The target is the pilus assembly protein PilZ from Gammaproteobacteria, possibly a single domain of it.

Target sequence: MSELRKSQRTMLKCRMRVTHTEIGQIEVKSRDISDGGIFLMTDEFELPPIGSILEGQVQGMMDDAPIIKMEIVRVEADGVGLRFILDDKDSD

Starting nanobody, numbered sequentially along its chain: QVQLQESGGGLVQPGGSLRLSCAASGLTSSINTMGWFRQAPGKEREFVAMIMLLLGIIDYADSVKGRFTISRDNGKNTVYLQMDSLKPEDTAVYYCAAKYTVRGLGPRPEEYESWGQGTQVTVSS

Predicted structure:
Amino acid sequence: MSELRKSQRTMLKCRMRVTHTEIGQIEVKSRDISDGGIFLMTDEFELPPIGSILEGQVQGMMDDAPIIKMEIVRVEADGVGLRFILDDKDSD
Amino acid sequence: QVQLQESGGGLVQPGGSLRLSCAASGLTSSINTMGWFRQAPGKEREFVAMIMLLLGIIDYADSVKGRFTISRDNGKNTVYLQMDSLKPEDTAVYYCAAKYTVRGLGPRPEEYESWGQGTQVTVSS
Repeated sequence: MSELRKSQRTMLKCRMRVTHTEIGQIEVKSRDISDGGIFLMTDEFELPPIGSILEGQVQGMMDDAPIIKMEIVRVEADGVGLRFILDDKDSD
Repeated sequence: QVQLQESGGGLVQPGGSLRLSCAASGLTSSINTMGWFRQAPGKEREFVAMIMLLLGIIDYADSVKGRFTISRDNGKNTVYLQMDSLKPEDTAVYYCAAKYTVRGLGPRPEEYESWGQGTQVTVSS
């Protein structure tokens, strides 16, 4: 691994529908976003552990907003950091 | 590198509608955000609308909210701007633009790295 990936975090507050078999479907708000991931404020919900894959979809903007797979990579007191799981294209 | 081509401009009466298209070609998988800007004679280029392609996050300039709608094709890198209730002050050259990072979700044209040649929209009675 010769390249350090760095992404600036941009404050972003949007509604996200998050789906996972163990939690069903919940709606949360984001805190910030980077090119590779998003932080979701989830302090009122119990989420699956680090490594779990969720589906997320932005609400209230595009009618057919994409559903994006995301992996929990960090847990904080009030939320979780997720990385976007992109298709087989290399974006490193 | 990405090439952007606008189409759909023209002459229309006040209250009318136009739909602009922007087709992206080349290394389109690297595009984070596509946007529309406009420049009227004697004015600076101003933000109109943008869409972040991965998540479908959309923003508009206050002056066009409720009248303009940005959208995209599924599976293609074509973005549209539906312009309804057009006013004479909407007269401008409209430019499609692309940027490759979410950094700076604001309306600043200097954050956009690829630009089309522009398409003229004229709203006149």

The structures and binding effects described here may be plausible, but all are computed and none is measured.

What does p.Ile51Val/p.Leu54Val/p.Gly56Asp do to the binder's CDR2 loop in the first trial? Leu54 rests on target Ile68, Phe84 and Leu86, while Ile51 grazes target Met62 and Gly56 skims Met61, Met62 and Pro66.

Prediction: The variant is much less likely to bind, by the model, which cannot place it reliably. Shortening Leu54 or putting a charge beside nonpolar residues could be responsible, but the effects cannot be separated. The starting design remains the parent sequence.

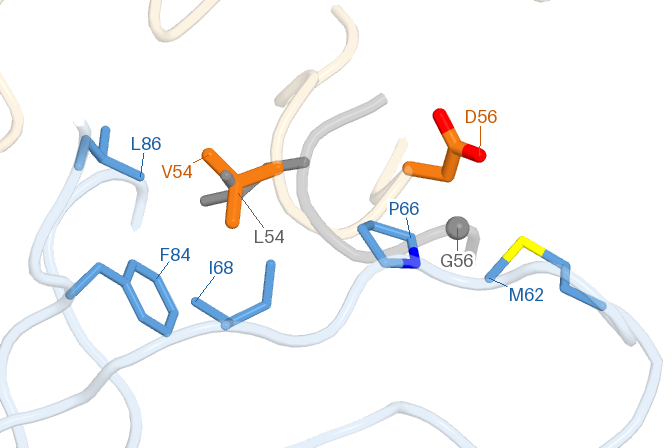
The p.Leu54Val and p.Gly56Asp replacements near target Met62, Pro66, Ile68, Phe84 and Leu86, with old side chains gray, new ones orange and target residues blue. Throughout, dashed lines are the polar contacts of just the one model drawn; only those that persist from model to model count as bonds in the text.

How does p.Met52Arg/p.Leu55Tyr/p.Leu105Val fare? Met52 lies against target Ile33, Leu55 against Ile68 and Phe84, and Leu105, in CDR3, against Thr10 and Leu12.

Prediction: Binding becomes far less likely, and no dependable pose emerges. Charge, extra bulk and a shorter reach might each disturb these largely hydrophobic contacts. The parent sequence stays.

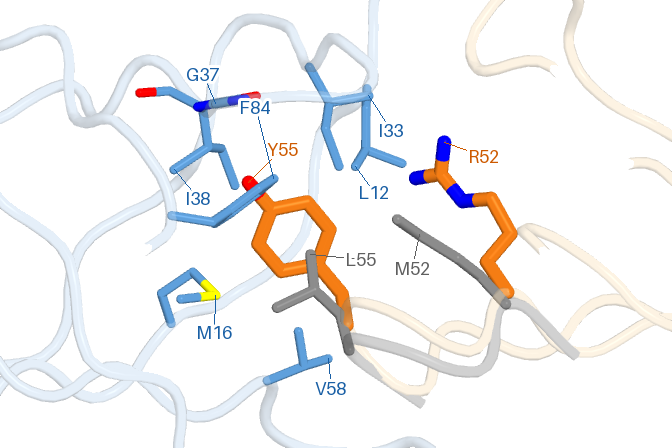
The p.Leu55Tyr and p.Met52Arg replacements, laid onto the earlier pose, near target Leu12, Met16, Ile33 and Phe84.

What follows from p.Met52Val/p.Val102Tyr/p.Arg103Tyr? Met52 meets target Ile33. In CDR3, Val102 covers target Ile33, Ser34 and Asp35 and hydrogen-bonds to Asp35 through its backbone, while Arg103 brushes Thr10 and Asp35.

Prediction: By the model, this design is less likely to bind, so it is dropped. Val52 has no lasting contact, Tyr102 keeps only Asp35, backbone bond included, and Tyr103 grazes Ser7 and Asp35. Binder Thr101 also loses its hydrogen bond to Asp35, which suggests that CDR3 is less well seated.

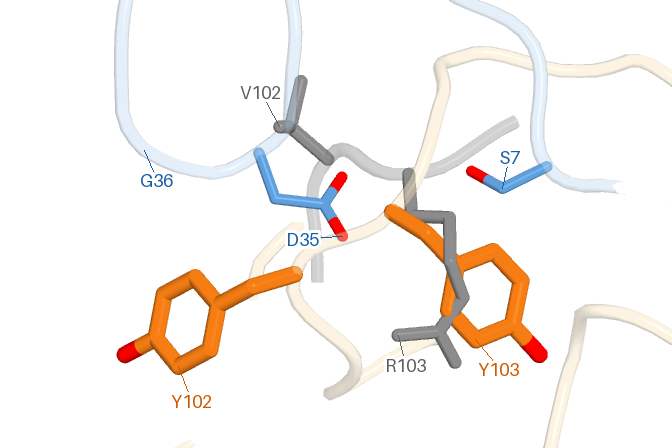
The p.Val102Tyr and p.Arg103Tyr replacements near target Ser7, Asp35 and Gly36, with the old binder laid onto the new pose.

Does p.Ser29Glu matter? Ser29, in CDR1, makes no consistent contact with the target.

Prediction: The modelled likelihood of binding is about unchanged. Glu29 finds no steady partner either, so its charge probably has little to act on. The replacement is not kept.

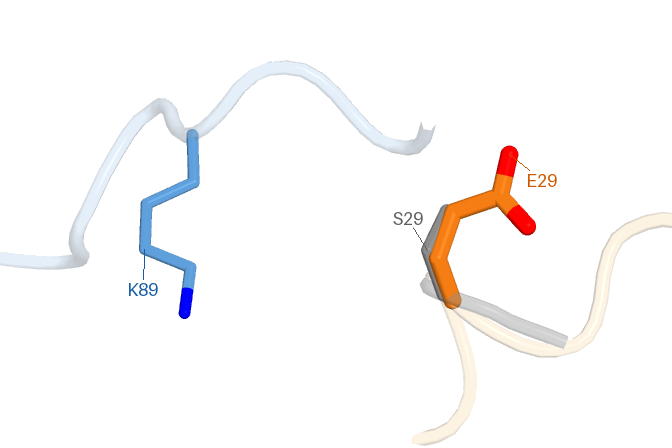
The p.Ser29Glu replacement, shown with target Lys89.

What happens with p.Leu54Phe, which puts an aromatic ring where leucine meets target Ile68, Phe84 and Leu86?

Prediction: The binder is less likely to bind, by the model, and Leu54 stays. Phe54 touches the same residues, so the contacts alone do not explain the loss. A rigid, flat ring may fit this surface less comfortably than a branched chain.

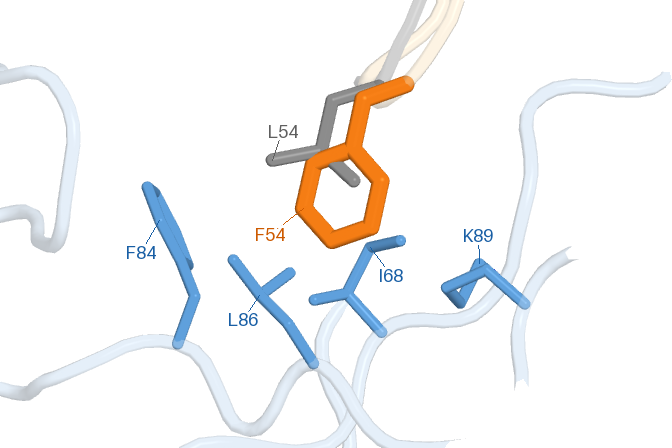
The p.Leu54Phe replacement beside target Ile68, Phe84, Leu86 and Lys89.

And p.Leu54Glu/p.Leu55Met/p.Leu105Gln? Leu54 and Leu55 share target Ile68 and Phe84, Leu54 also reaches Leu86, and Leu105 sits on Thr10 and Leu12.

Prediction: This combination is much less likely to bind, and its computed position is uncertain. Burying glutamate or glutamine against hydrocarbon costs favorable interactions with water, a plausible cause, though no replacement is isolated here. The parent sequence is unchanged.

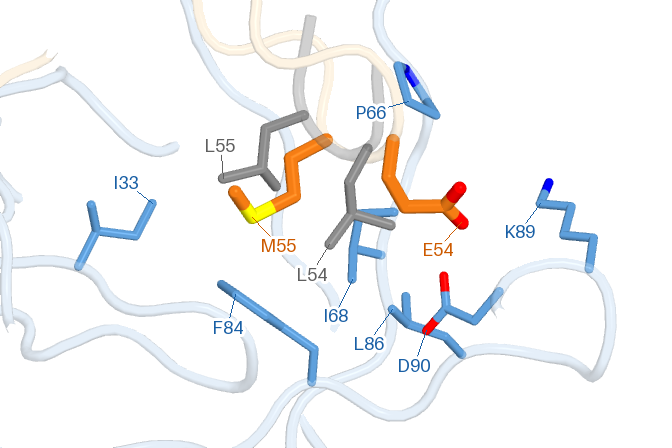
The p.Leu55Met and p.Leu54Glu replacements near target Ile33, Ile68, Phe84 and Leu86.

How does the interface respond to p.Leu55Phe alone, where the leucine nestles against target Ile68 and Phe84?

Prediction: The model makes binding far less likely, and the variant is discarded. Phe55 keeps those neighbors and adds target Met16, Ile33 and Val58. Touching more need not mean fitting better, and the ring may crowd this hydrophobic patch.

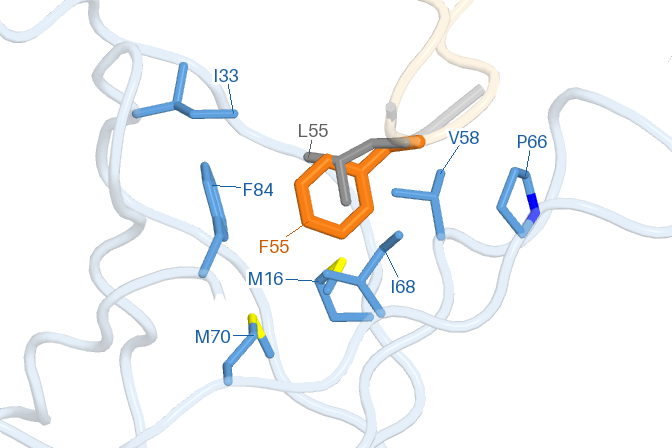
The p.Leu55Phe replacement among target Met16, Ile33, Val58, Ile68 and Phe84.

What comes of p.Ile57Leu, a change of shape without a change of size? Ile57, in CDR2, lies on target Leu12, Val58 and Met61.

Prediction: The leucine version is less likely to bind, by the model, although it retains these contacts and reaches Cys14. Isoleucine branches closer to the backbone, which may hold the loop in a more suitable shape. Ile57 is retained.

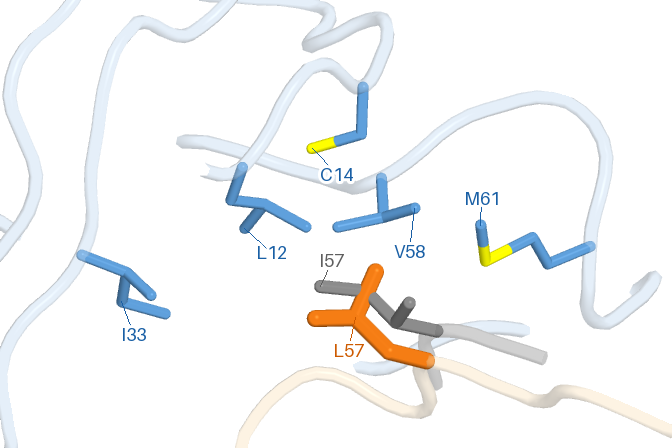
The p.Ile57Leu replacement near target Leu12, Cys14, Val58 and Met61.

What does p.Arg103Tyr do by itself? The arginine makes only glancing contact with target Thr10 and Asp35.

Prediction: This variant is more likely to bind, by the model, and becomes the parent sequence. Tyr103 settles against target Gln8, probably offering a broader, firmer surface than flexible arginine. Its earlier appearance in a losing combination shows how companions can mask a useful replacement.

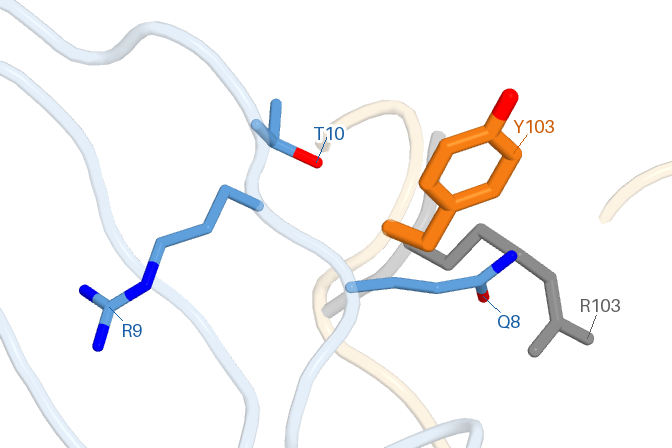
The p.Arg103Tyr replacement beside target Gln8, Arg9 and Thr10.

What is the effect of p.Asn32Lys in CDR1, where the asparagine just reaches target Asp35?

Prediction: Binding is more likely in the model, and Lys32 joins the parent sequence. Its contact with Asp35 is still slight. Attraction between opposite charges could explain the gain, though no salt bridge is seen.

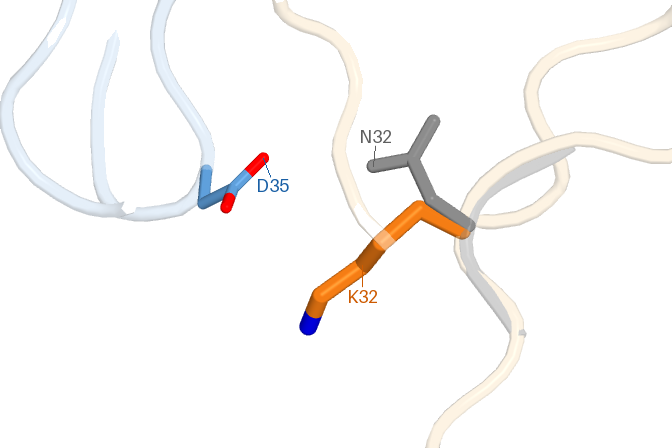
The p.Asn32Lys replacement near target Asp35.

What if p.Tyr103Gly removes the side chain that, in the current parent sequence, rests on target Gln8 and Arg9?

Prediction: The design is far less likely to bind, by the model, so Tyr103 stays. Gly103 merely skims Gln8, Ser34 and Asp35, and binder Thr101 loses its hydrogen bond to Asp35. The ring seems both to supply contact and to steady the loop.

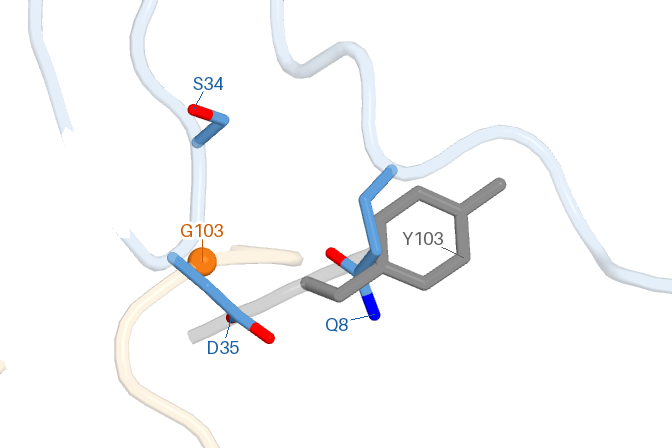
The p.Tyr103Gly replacement near target Gln8, Ser34 and Asp35, with the old binder laid onto the new pose.

How does p.Gly56Glu play out? Gly56 passes lightly by target Met61, Met62 and Pro66.

Prediction: The computed likelihood of binding falls, and glycine is kept. Glu56 presses on Met62 and Pro66, while binder Met52 loses its hold on target Ile33. A side chain here may displace CDR2, and these nonpolar neighbors offer nothing to balance a charge.

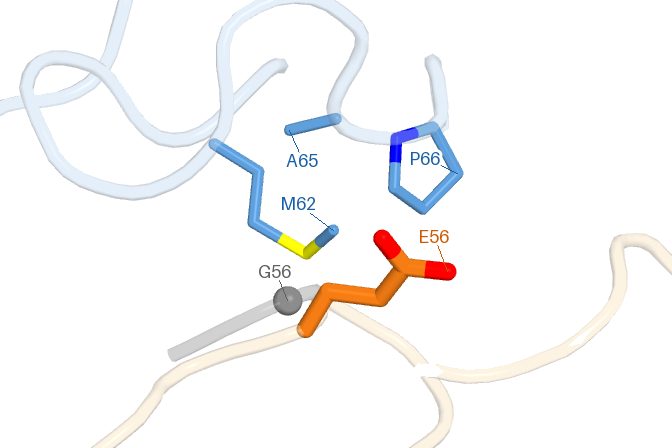
The p.Gly56Glu replacement beside target Met62, Ala65 and Pro66.

What about p.Thr33Ile/p.Met52Ile/p.Glu113Asp, spanning all three binding loops? Of these binder residues only Met52 has a steady partner, target Ile33.

Prediction: Together they make the nanobody more likely to bind, by the model, and all enter the parent sequence. Ile52 only brushes target Leu12, while binder Ile33 and Asp113 make no lasting contact. The contacts do not account for the gain, and no single replacement can be credited.

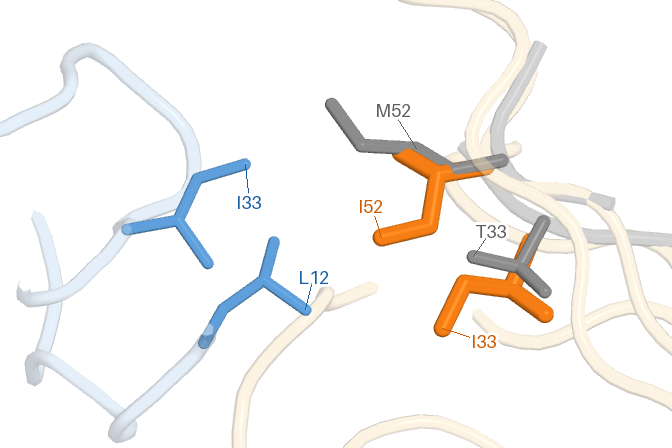
The binder's p.Met52Ile and p.Thr33Ile replacements, shown with target Leu12 and Ile33.

Where does p.Val102Phe lead? Val102 now rests on target Ile33 and Ser34, with its backbone hydrogen-bonded to Asp35.

Prediction: It leaves the design less likely to bind, by the model, and is not adopted. Phe102 keeps these interactions and also leans on Asp35. Elsewhere, binder Ile57 gains target Cys14, but Leu55 loses Phe84 and Tyr103 loses Arg9, suggesting that the added bulk shifts the interface.

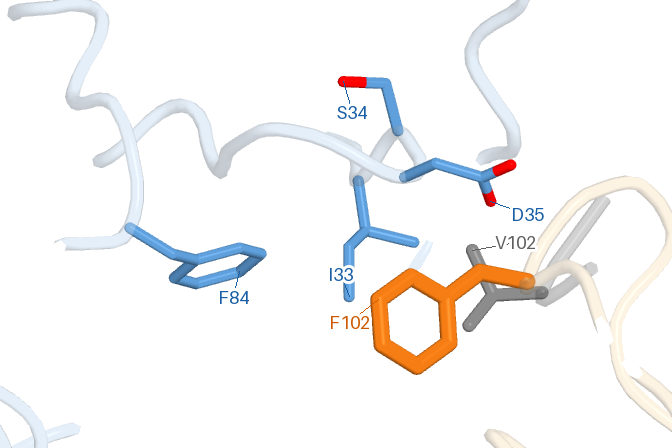
The p.Val102Phe replacement near target Ile33, Ser34, Asp35 and Phe84.

How does p.Leu55Phe behave in the present parent sequence, where Leu55 still meets target Ile68 and Phe84?

Prediction: Binding is again less likely in the model, though the drop is smaller than before. The ring once more adds target Met16, Ile33 and Val58, while binder Ile57 picks up Cys14 and Val102 settles on Asp35. Crowding remains a reasonable explanation, and Leu55 stays.

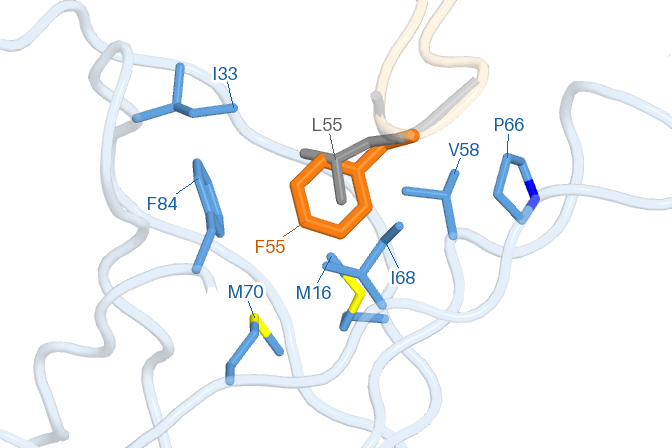
The p.Leu55Phe replacement surrounded by target Met16, Ile33, Val58, Ile68 and Phe84.

What results from p.Gly56Ala/p.Ile57Leu/p.Tyr103Arg? Gly56 skims target Met61, Met62 and Pro66, Ile57 covers Leu12, Val58 and Met61, and Tyr103 lies along Gln8 and Arg9.

Prediction: By the model, the variant is less likely to bind, and the parent sequence stands. Ala56 meets Met62, Ala65 and Pro66, Leu57 trades Val58 for Cys14, and Arg103 keeps only Gln8. Binder Leu55 also moves from target Ile68 toward Val58. Leu57 and Arg103 were each less favorable in single comparisons, so alanine's own effect is unknown.

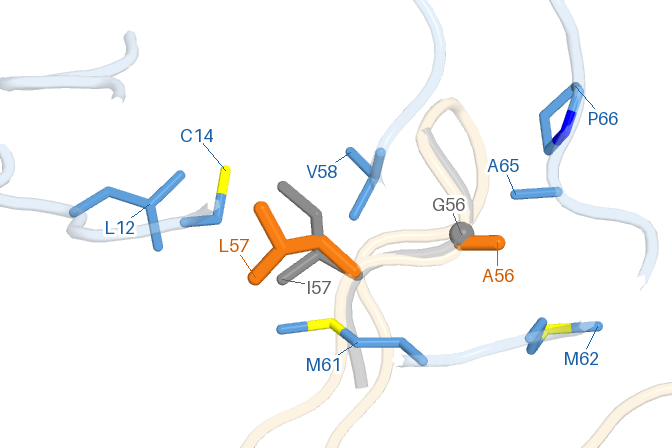
The p.Ile57Leu and p.Gly56Ala replacements near target Leu12, Cys14, Val58, Met61, Met62 and Pro66.

What does p.Lys32His change, given that Lys32 by now lies against target Asp35?

Prediction: The histidine design is less likely to bind, by the model, although it also contacts Asp35. Histidine is mostly uncharged at neutral pH, so this result, like the comparison with asparagine, is consistent with a benefit from positive charge. Lys32 is kept.

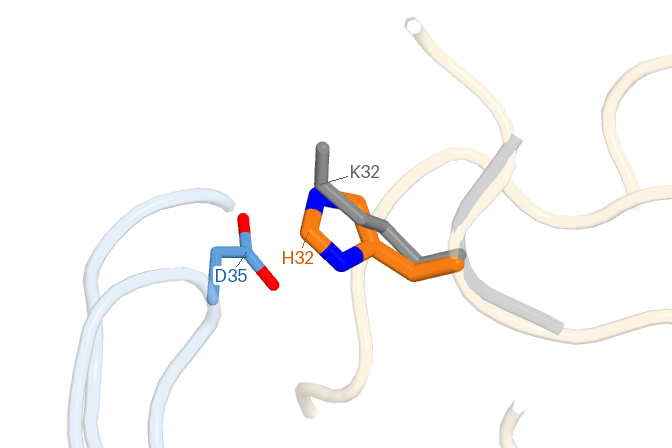
The p.Lys32His replacement next to target Asp35.

How does the same region receive p.Val102Arg? The valine touches target Ile33 and Ser34 and bonds to Asp35 through its backbone.

Prediction: Binding becomes much less likely in the model, and Val102 remains. Arg102 keeps the backbone bond, lies against Ile33 and Asp35, and adds hydrogen bonds to the backbone of Ser34 and Asp35. These presumably fail to repay the cost of confining a long, charged chain where a compact one fits.

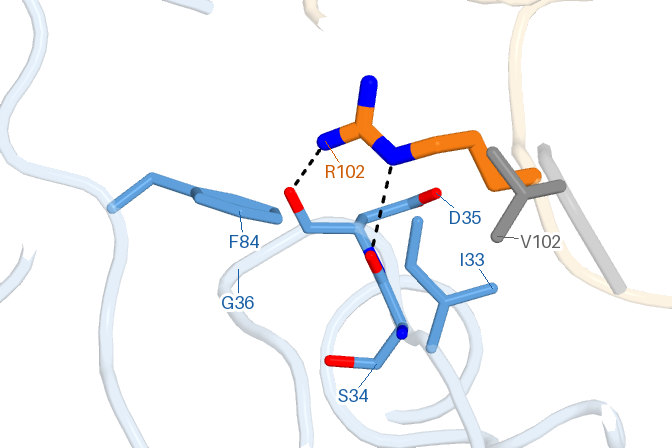
The p.Val102Arg replacement near target Ile33, Ser34, Asp35 and Phe84.

What difference does p.Ser30Arg/p.Ile58Thr/p.Tyr100Phe make? Ser30 has no steady contact, binder Ile58 rests on target Met62, and Tyr100 grazes Asp35.

Prediction: The design is about as likely to bind as before, by the model, and the parent sequence is retained. Arg30 finds no partner, Thr58 only brushes Met61, and Phe100 still grazes Asp35. The Met62 contact may be dispensable, though opposing effects could cancel.

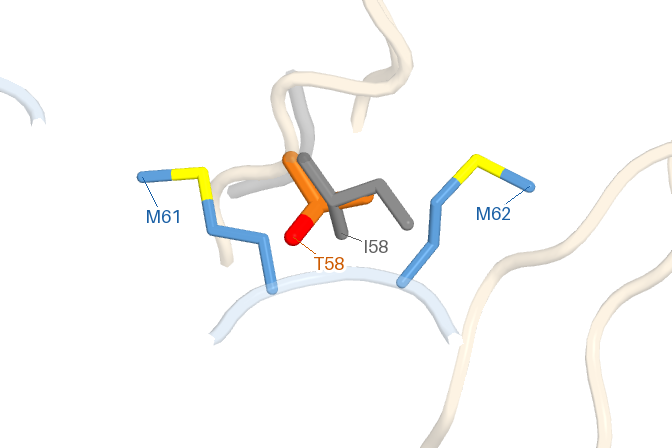
The p.Ile58Thr replacement beside target Met61 and Met62.

The best design overall carries p.Asn32Lys/p.Thr33Ile/p.Met52Ile/p.Arg103Tyr/p.Glu113Asp. By the model, it is far more likely to bind than the starting nanobody, and its interface is predicted with confidence.

Final sequence: QVQLQESGGGLVQPGGSLRLSCAASGLTSSIKIMGWFRQAPGKEREFVAMIILLLGIIDYADSVKGRFTISRDNGKNTVYLQMDSLKPEDTAVYYCAAKYTVYGLGPRPEEYDSWGQGTQVTVSS

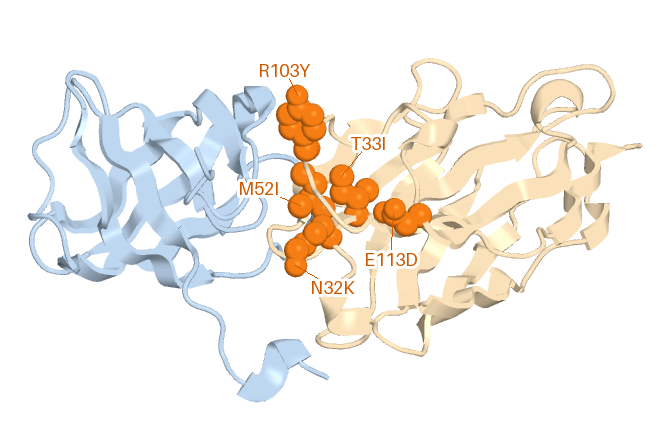
The final complex, with the target pale blue, the binder pale orange and side chains that differ from the start as orange spheres.

Against this target, the predictions favor branched aliphatic side chains in CDR2: Leu54 and Leu55 on target Ile68 and Phe84, with Leu54 also reaching Leu86, and Ile57 on target Leu12, Val58 and Met61. Glycine is the best residue tried at binder position 56, while Ile58, on target Met62, appears less demanding.

Around target Asp35, they favor a positive Lys32, a hydrogen bond from Thr101, and a compact Val102 that bonds through its backbone while resting on target Ile33 and Ser34. Aromatic Tyr103 covers target Gln8 and Arg9, and Leu105 meets Thr10, though that leucine is never varied alone.

The predictions argue against aromatic rings at binder positions 54, 55 and 102, arginine at 102, acidic residues within the hydrophobic CDR2 contact, and removal of the ring at 103. Side chains that fit without disturbing their neighbors are favored over those that simply touch more of the target.